Antibody variants against anthranilate phosphoribosyltransferase

The target is anthranilate phosphoribosyltransferase from Campylobacterota, possibly a single domain of it.

Target sequence: MNTDDKELLKQVTLLGIMKKKPDETLNDVMVMLVDTGMYSMKEAKQIFKELKADKYLVDGCLTLKGITEAKAAEAMFKQG

Starting antibody Fv, with heavy (HC) and light (LC) chains each numbered sequentially: VH: QITLKESGPTLVKPTQTLTLTCTVSGFSLTSLNVHWIRQPPGKALEWLGVITDFGFSAYNAAFMSRLTITKDNSKNQVVLTMNNMDPVDTATYYCARKELGKRAFFYWGQGTLVTVSS VL: DIQMTQSPSSLSASVGDRVTITCKASQDVSKYLAWYQQKPGKAPKLLIYDATSRHTGVPDRFSGSGYGTDFTFTISSLQPEDIATYFCQQGSHFPATFGQGTKLEIK

Here is the predicted structure of the unmutated complex.
Amino acid sequence: MNTDDKELLKQVTLLGIMKKKPDETLNDVMVMLVDTGMYSMKEAKQIFKELKADKYLVDGCLTLKGITEAKAAEAMFKQG
Amino acid sequence: QITLKESGPTLVKPTQTLTLTCTVSGFSLTSLNVHWIRQPPGKALEWLGVITDFGFSAYNAAFMSRLTITKDNSKNQVVLTMNNMDPVDTATYYCARKELGKRAFFYWGQGTLVTVSS
Amino acid sequence: DIQMTQSPSSLSASVGDRVTITCKASQDVSKYLAWYQQKPGKAPKLLIYDATSRHTGVPDRFSGSGYGTDFTFTISSLQPEDIATYFCQQGSHFPATFGQGTKLEIK
């Protein structure tokens, strides 16, 4: 997986986490993302680790940095 | 009792845009991803794309330039739009879903045959 | 994309026979291989997922084996209602891809 593909998957992941329903866990979000076929489970776990390391996630919640990036991704995907 | 049902035109002329609707019953679109898969007559199934429960769509690169998948949660409908149809796009179109945590398609609509001809 | 190659493309067997179909992936797909049954005019029906796991309600005569690139689907004792086309599908790599199918007929 090249750098551009990994950055796209991080953006999709952040968007999925931002849209998570109250009755869902982060693992539920991960499984739904893997369901798309864009991720292996191994890739999804690695992306979650990197998002935590880069402070997009802290204690299972999006940081302001995470929310900002997720909103930017949503706007970009809606433009097509 | 979750069901998926495809609907839309059965005949489309070359260059026209195909619009198909997948109506989901017995479950909310806010709780599932919906996949589109097609089968040309006598040929292998082809995976087209998916729309996530949160509205993000991903596509097979072979169709990406002319394929759009959207959804209307209030009507429990997923819409496939494919531009610039060609006779080679003649196929039965299915919407389908996987089971949570599985990588196989557990649930299929009945399919709708779309013929592309003059 | 991962190419899925099935063998044979068609086969003819008698009721009661053991039927074996193979599927080869162009790359390692781990256990993420499914088998479907499809009858004319009908949607595919899932039989086997994760290479070896039978879907709910699938008779015991249907089984799957393999890992990585080489997979086998077996009907232990062919029944008249098993006349169909059978497909494999990999779920490991994007996009999901399907075999061309094996058409099974009764002699």

All structures and binding effects here are predicted by computer, not measured in a lab.

HC Asn33, in CDR-H1, hydrogen-bonds to target Asp35 and the backbone of Met32. So if we introduce Asn33→Trp, does binding go down?

Prediction: Yes, it drops sharply. No reliable binding pose emerges. Tryptophan is probably too bulky here, and unable to reproduce the small amide's hydrogen bonds.

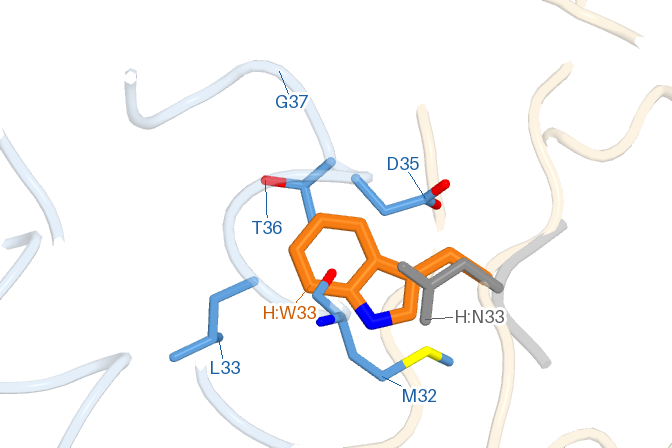
HC Asn33→Trp overlaid on the earlier pose, with the old side chain gray, the new one orange, and target residues including Met32 and Asp35 blue. Only one of the repeated predictions is pictured each time, with dashes for its possible hydrogen bonds; the text goes by what most predictions agree on, which may be fewer bonds.

HC Phe54, in CDR-H2, nestles against target Leu15, Gly16, Lys19 and Leu33. Does the Phe54→Glu variant hold on more tightly?

Prediction: Seemingly not; its grip loosens greatly. The antibody cannot be placed with confidence. Even with Lys19 nearby, this largely nonpolar patch likely makes a poor home for a carboxylate.

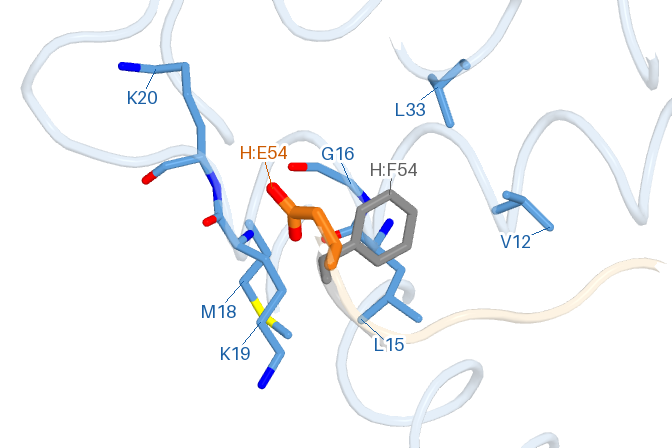
HC Phe54→Glu overlaid on the earlier pose, near target Leu15, Lys19 and Leu33.

What is the net effect of HC Phe54→Thr, which offers that same patch a small, uncharged side chain?

Prediction: A large net loss in binding. The pose is again uncertain. Charge cannot explain this one, which suggests that the ring's broad nonpolar surface matters.

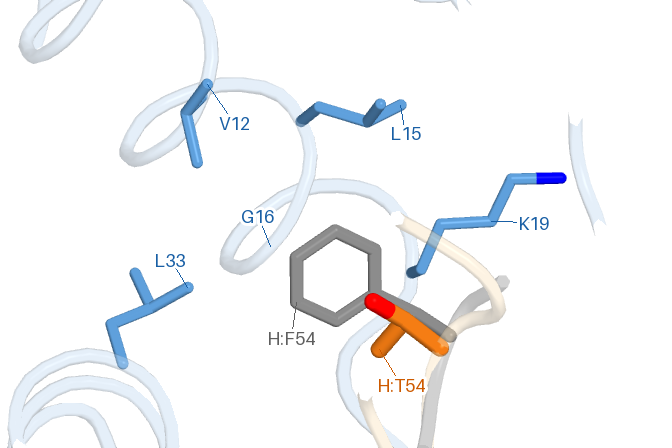
HC Phe54→Thr with target Leu15, Gly16, Lys19 and Leu33.

HC Thr52, in CDR-H2, only grazes target Thr36. If we introduce Thr52→Ala, does binding go down?

Prediction: Yes, it drops. The variant has no dependable pose, and so faint a contact hardly explains the loss. Threonine may help shape its loop.

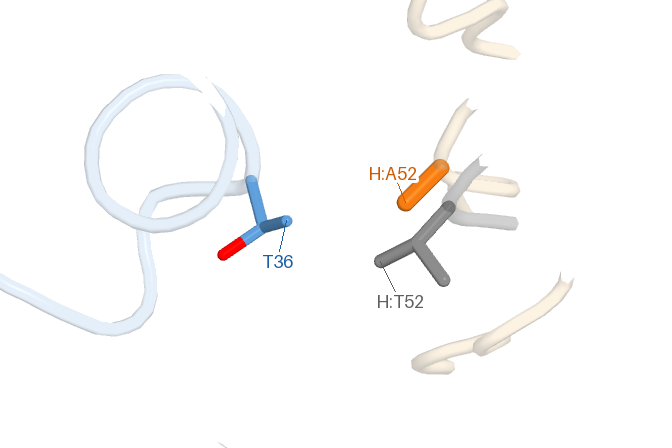
HC Thr52→Ala beside target Thr36.

HC Phe56, also in CDR-H2, rests against target Val12, Met38 and Phe77. Does the Phe56→Leu variant hold on more tightly?

Prediction: Seemingly not; its grip is far looser. No convincing complex forms. Leucine is hydrophobic too, but probably lacks the reach and flat face to span these residues.

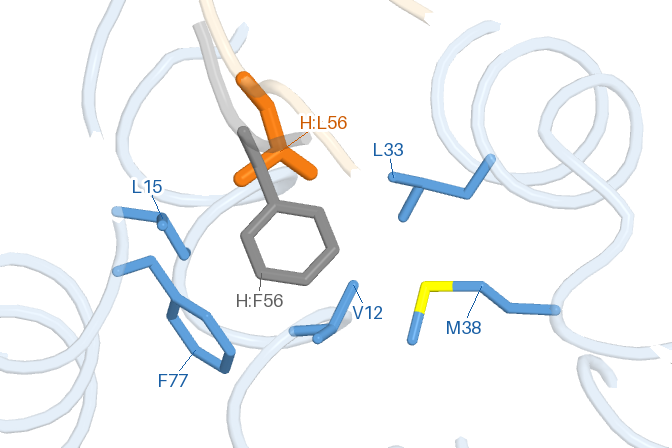
HC Phe56→Leu among target Val12, Met38 and Phe77.

HC Lys98, in CDR-H3, lies against target Asp35 and hydrogen-bonds to its backbone. What is the net effect of Lys98→Arg?

Prediction: Essentially none. Arginine makes the same contacts, suggesting that either long, positive donor can serve, although HC Asn33 loses its close packing with target Asp35. Lysine stays.

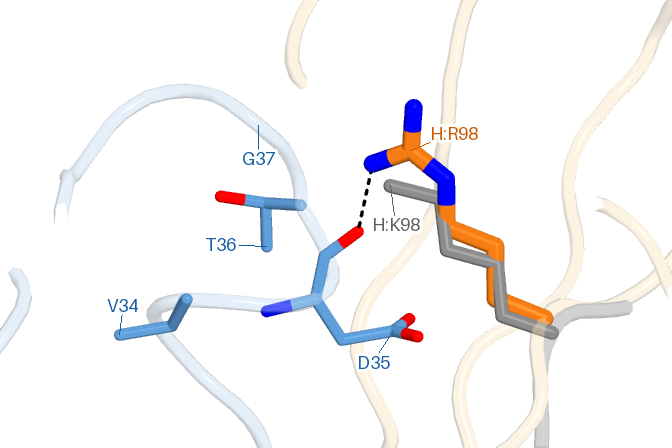
HC Lys98→Arg beside target Val34 through Gly37.

Back at HC Phe54, the ring covers the patch around target Leu15 and Leu33. If we introduce Phe54→Arg, does binding go down?

Prediction: Yes, steeply. The binding geometry is unresolved. Arginine has size, but likely pays for putting a positive charge on nonpolar surface beside target Lys19.

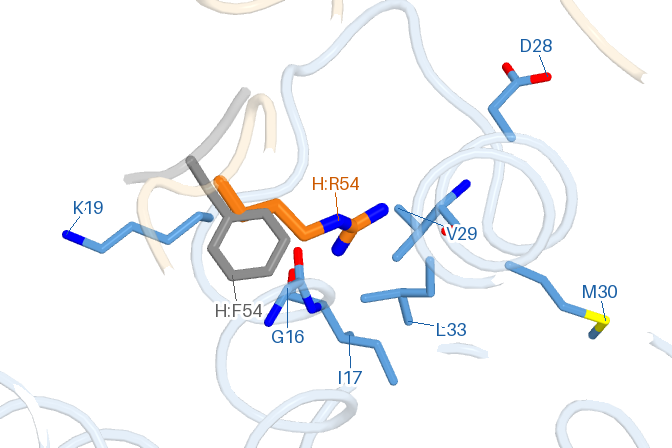
HC Phe54→Arg overlaid on the earlier pose, near target Gly16, Lys19 and Leu33.

HC Gly101, in CDR-H3, just brushes target Val31. Does the Gly101→Leu variant hold on more tightly?

Prediction: Seemingly yes. Leucine settles against Val31, plausibly burying hydrophobic surface that glycine, with no side chain, leaves open. This becomes the best design so far, and the edit carries forward.

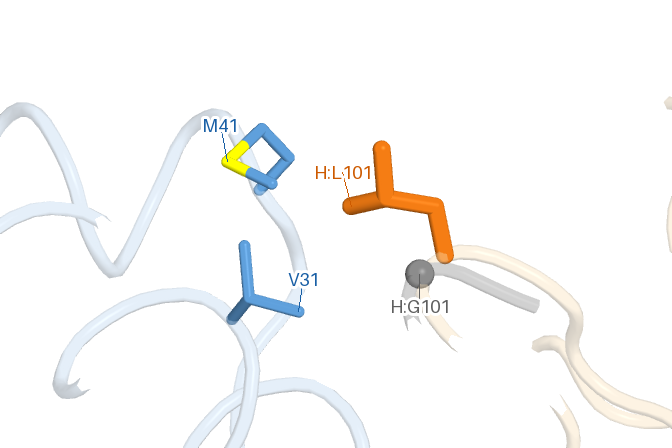
HC Gly101→Leu with target Val31 and Met41.

What is the net effect of giving the best design so far HC Lys98→Gln, replacing the lysine that bonds to target Asp35's backbone?

Prediction: A large net loss in binding. No clear pose is found. Glutamine can donate hydrogen bonds, but it is neutral and shorter than lysine or arginine, so charge, reach or both seem important.

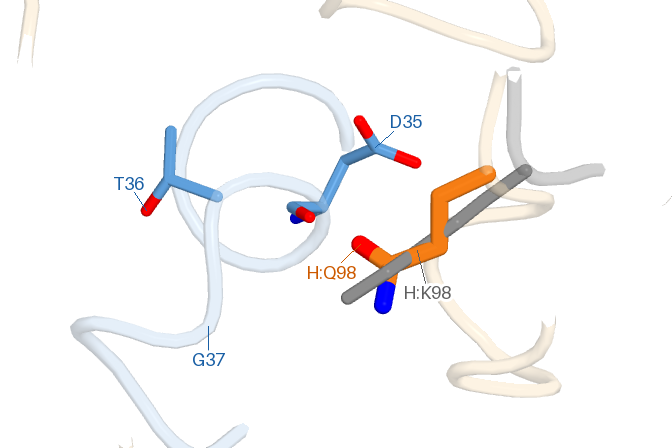
HC Lys98→Gln overlaid on the earlier pose, near target Asp35, Thr36 and Gly37.

HC Asn33 bonds to the target's Met32 backbone and acidic Asp35. If we introduce a positive charge with Asn33→Lys, does binding go down?

Prediction: Yes, it falls a long way. The complex is poorly defined. An opposite charge apparently cannot replace a short amide that both donates and accepts hydrogen bonds.

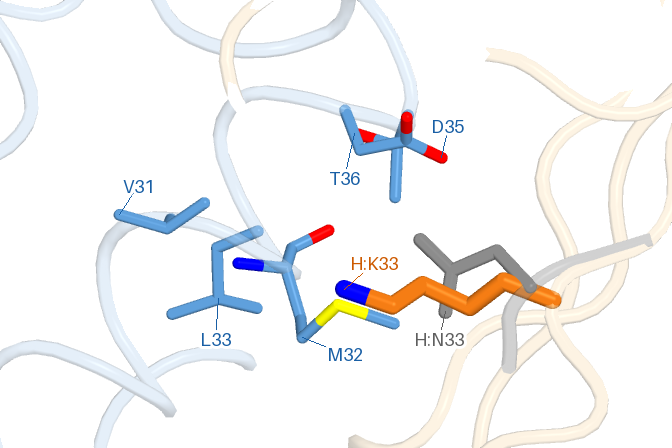
HC Asn33→Lys overlaid on the earlier pose, near target Met32 and Asp35.

HC Leu32, in CDR-H1, makes only glancing contact with target Met32. Does the Leu32→Tyr variant hold on more tightly?

Prediction: Seemingly yes. Tyrosine's contact is just as slight, so the interface offers no clear explanation; perhaps the ring steadies the loop. The edit joins HC Leu101 in the best design so far.

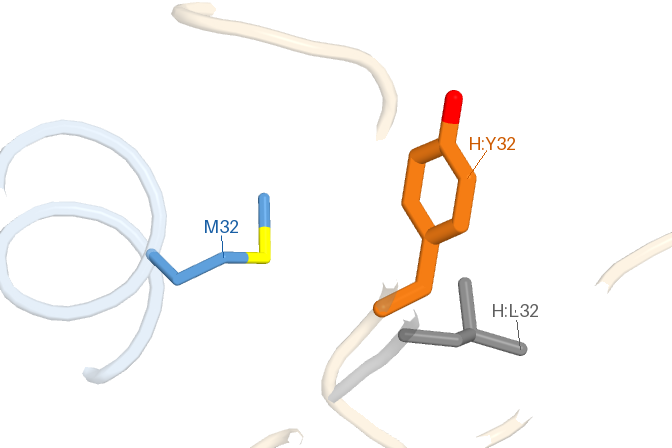
HC Leu32→Tyr beside target Met32.

Next door, HC Ser31 hydrogen-bonds to target Lys21 in this design. What is the net effect of Ser31→Met?

Prediction: A large net loss in binding. Methionine leans on target Glu24 instead, and that packing seems a poor trade for the hydroxyl's hydrogen bond.

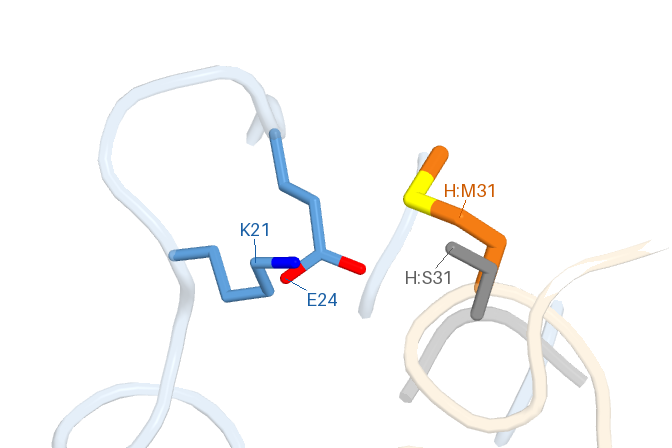
HC Ser31→Met with target Lys21 and Glu24.

HC Val50, in CDR-H2, sits against target Thr36. If we introduce Val50→Trp, does binding go down?

Prediction: Yes, it drops heavily. The antibody finds no trustworthy fit, probably because an indole overcrowds a space that suits valine.

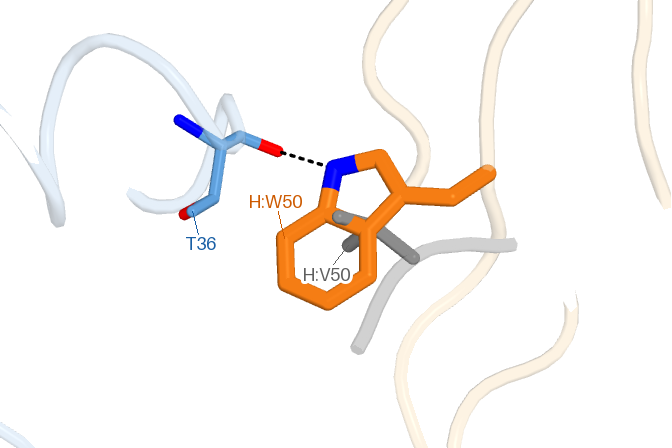
HC Val50→Trp beside target Thr36.

HC Lys98 still bonds to target Asp35's backbone. With HC Tyr32 now in place, does the Lys98→Gln variant hold on more tightly?

Prediction: Seemingly not; its grip again loosens greatly. The pose remains in doubt, reinforcing the case for a long, positive side chain here.

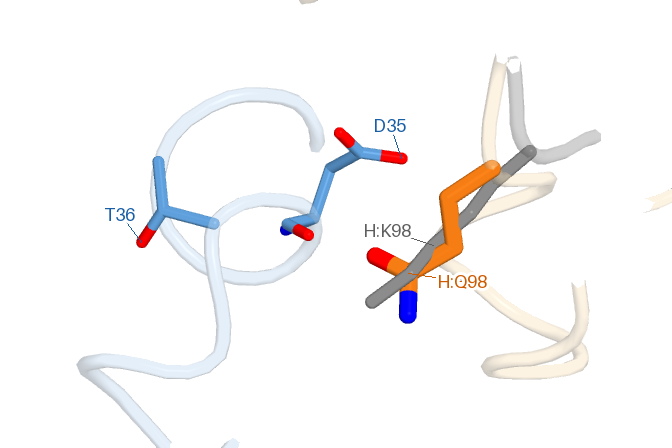
HC Lys98→Gln overlaid on the earlier pose, near target Asp35 and Thr36.

HC Arg103, in CDR-H3, skims target Val34, Ser40 and Met41. What is the net effect of Arg103→Ile?

Prediction: A net gain in binding. Isoleucine makes no lasting target contact, so new packing does not explain it. Removing a flexible, charged group with no firm partner may help. The edit is kept in the best design so far.

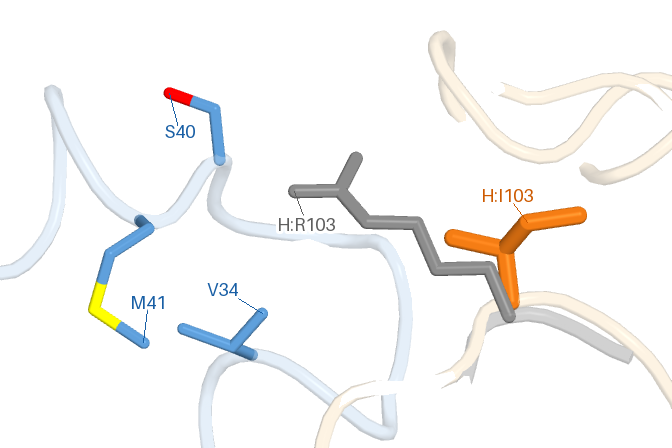
HC Arg103→Ile with target Val34, Ser40 and Met41.

HC Asn33 now fits closely against target Met32 and Asp35 while keeping its hydrogen bonds. If we introduce the similarly sized leucine with Asn33→Leu, does binding go down?

Prediction: Yes, by a wide margin. No settled pose appears. Taken with tryptophan and lysine, this points to a need for asparagine's polar geometry as well as its size.

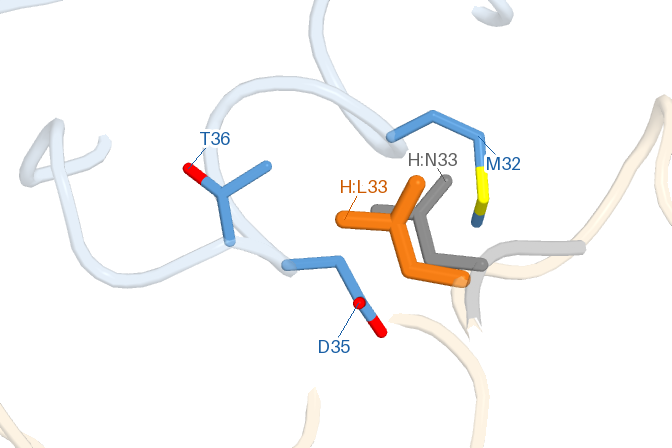
HC Asn33→Leu overlaid on the earlier pose, near target Met32, Asp35 and Thr36.

HC Phe54 still covers target Leu15, Gly16, Lys19 and Leu33. Does the Phe54→Asn variant hold on more tightly?

Prediction: Seemingly not; its grip is much weaker. Its placement is unreliable, as with glutamate, threonine and arginine. All are more polar than phenylalanine, consistent with a patch that prefers a large hydrophobic partner.

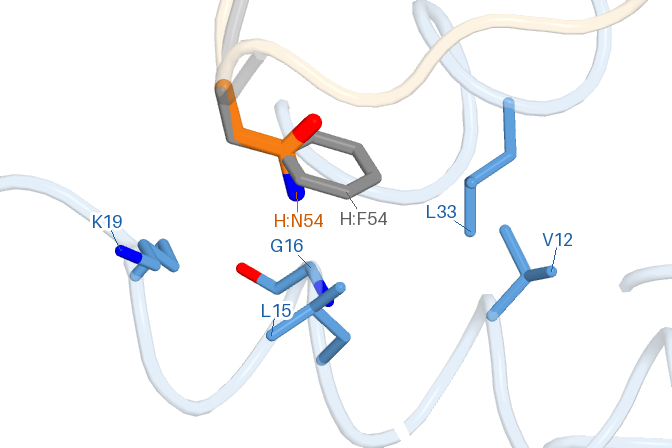
HC Phe54→Asn overlaid on the earlier pose, near target Leu15, Lys19 and Leu33.

HC Ala58, in CDR-H2, touches target Met38. What is the net effect of Ala58→Leu?

Prediction: No appreciable change in binding. Leucine reaches target Thr36 as well as Met38, but HC Phe56 and LC Phe94 lose their packing against Met38. The gain and losses plausibly cancel, and alanine stays.

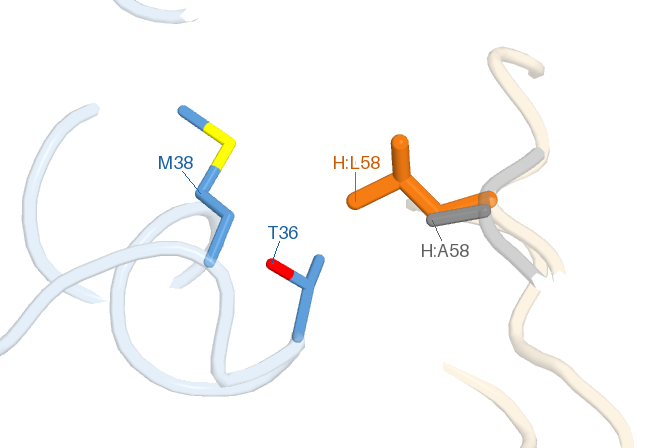
HC Ala58→Leu with target Thr36 and Met38.

The best design overall is HC Leu32→Tyr/Gly101→Leu/Arg103→Ile, with the LC unchanged. It is predicted to bind far better than the start, through a confidently modelled interface.

Its sequence: VH: QITLKESGPTLVKPTQTLTLTCTVSGFSLTSYNVHWIRQPPGKALEWLGVITDFGFSAYNAAFMSRLTITKDNSKNQVVLTMNNMDPVDTATYYCARKELLKIAFFYWGQGTLVTVSS VL: DIQMTQSPSSLSASVGDRVTITCKASQDVSKYLAWYQQKPGKAPKLLIYDATSRHTGVPDRFSGSGYGTDFTFTISSLQPEDIATYFCQQGSHFPATFGQGTKLEIK

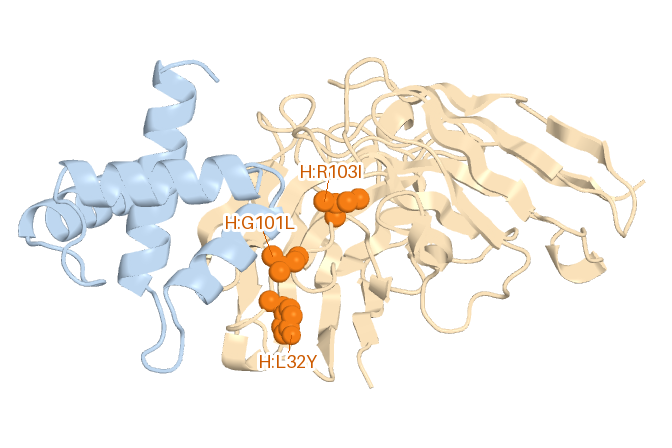
The whole final complex, with the target pale blue, the antibody pale orange and the side chains that differ from the start as orange spheres.

What does this target want from a binder? The predictions favor well-placed polar groups around target Asp35: a short amide at HC Asn33, a hydrogen bond from HC His35, and lysine or arginine at HC position 98. Target Lys21 pairs with the small polar residues HC Thr30 and Ser31.

On the nonpolar surfaces, they favor aromatic rings at HC Phe54, over target Leu15 and Leu33, and at HC Phe56, over target Val12, Met38 and Phe77. Compact HC Val50 suits target Thr36, HC Leu101 covers target Val31, and LC Phe94 meets target Gly37 and Met38. HC Tyr32 and Ile103 improve predicted binding with little or no direct contact.

The predictions argue against polar or charged replacements for HC Phe54, shrinking HC Phe56 or Thr52, crowding HC Val50, neutralizing HC Lys98, and giving up the hydrogen bonds of HC Ser31 or Asn33. Extra bulk appears useful where it covers open hydrophobic surface without displacing a neighbor's contact.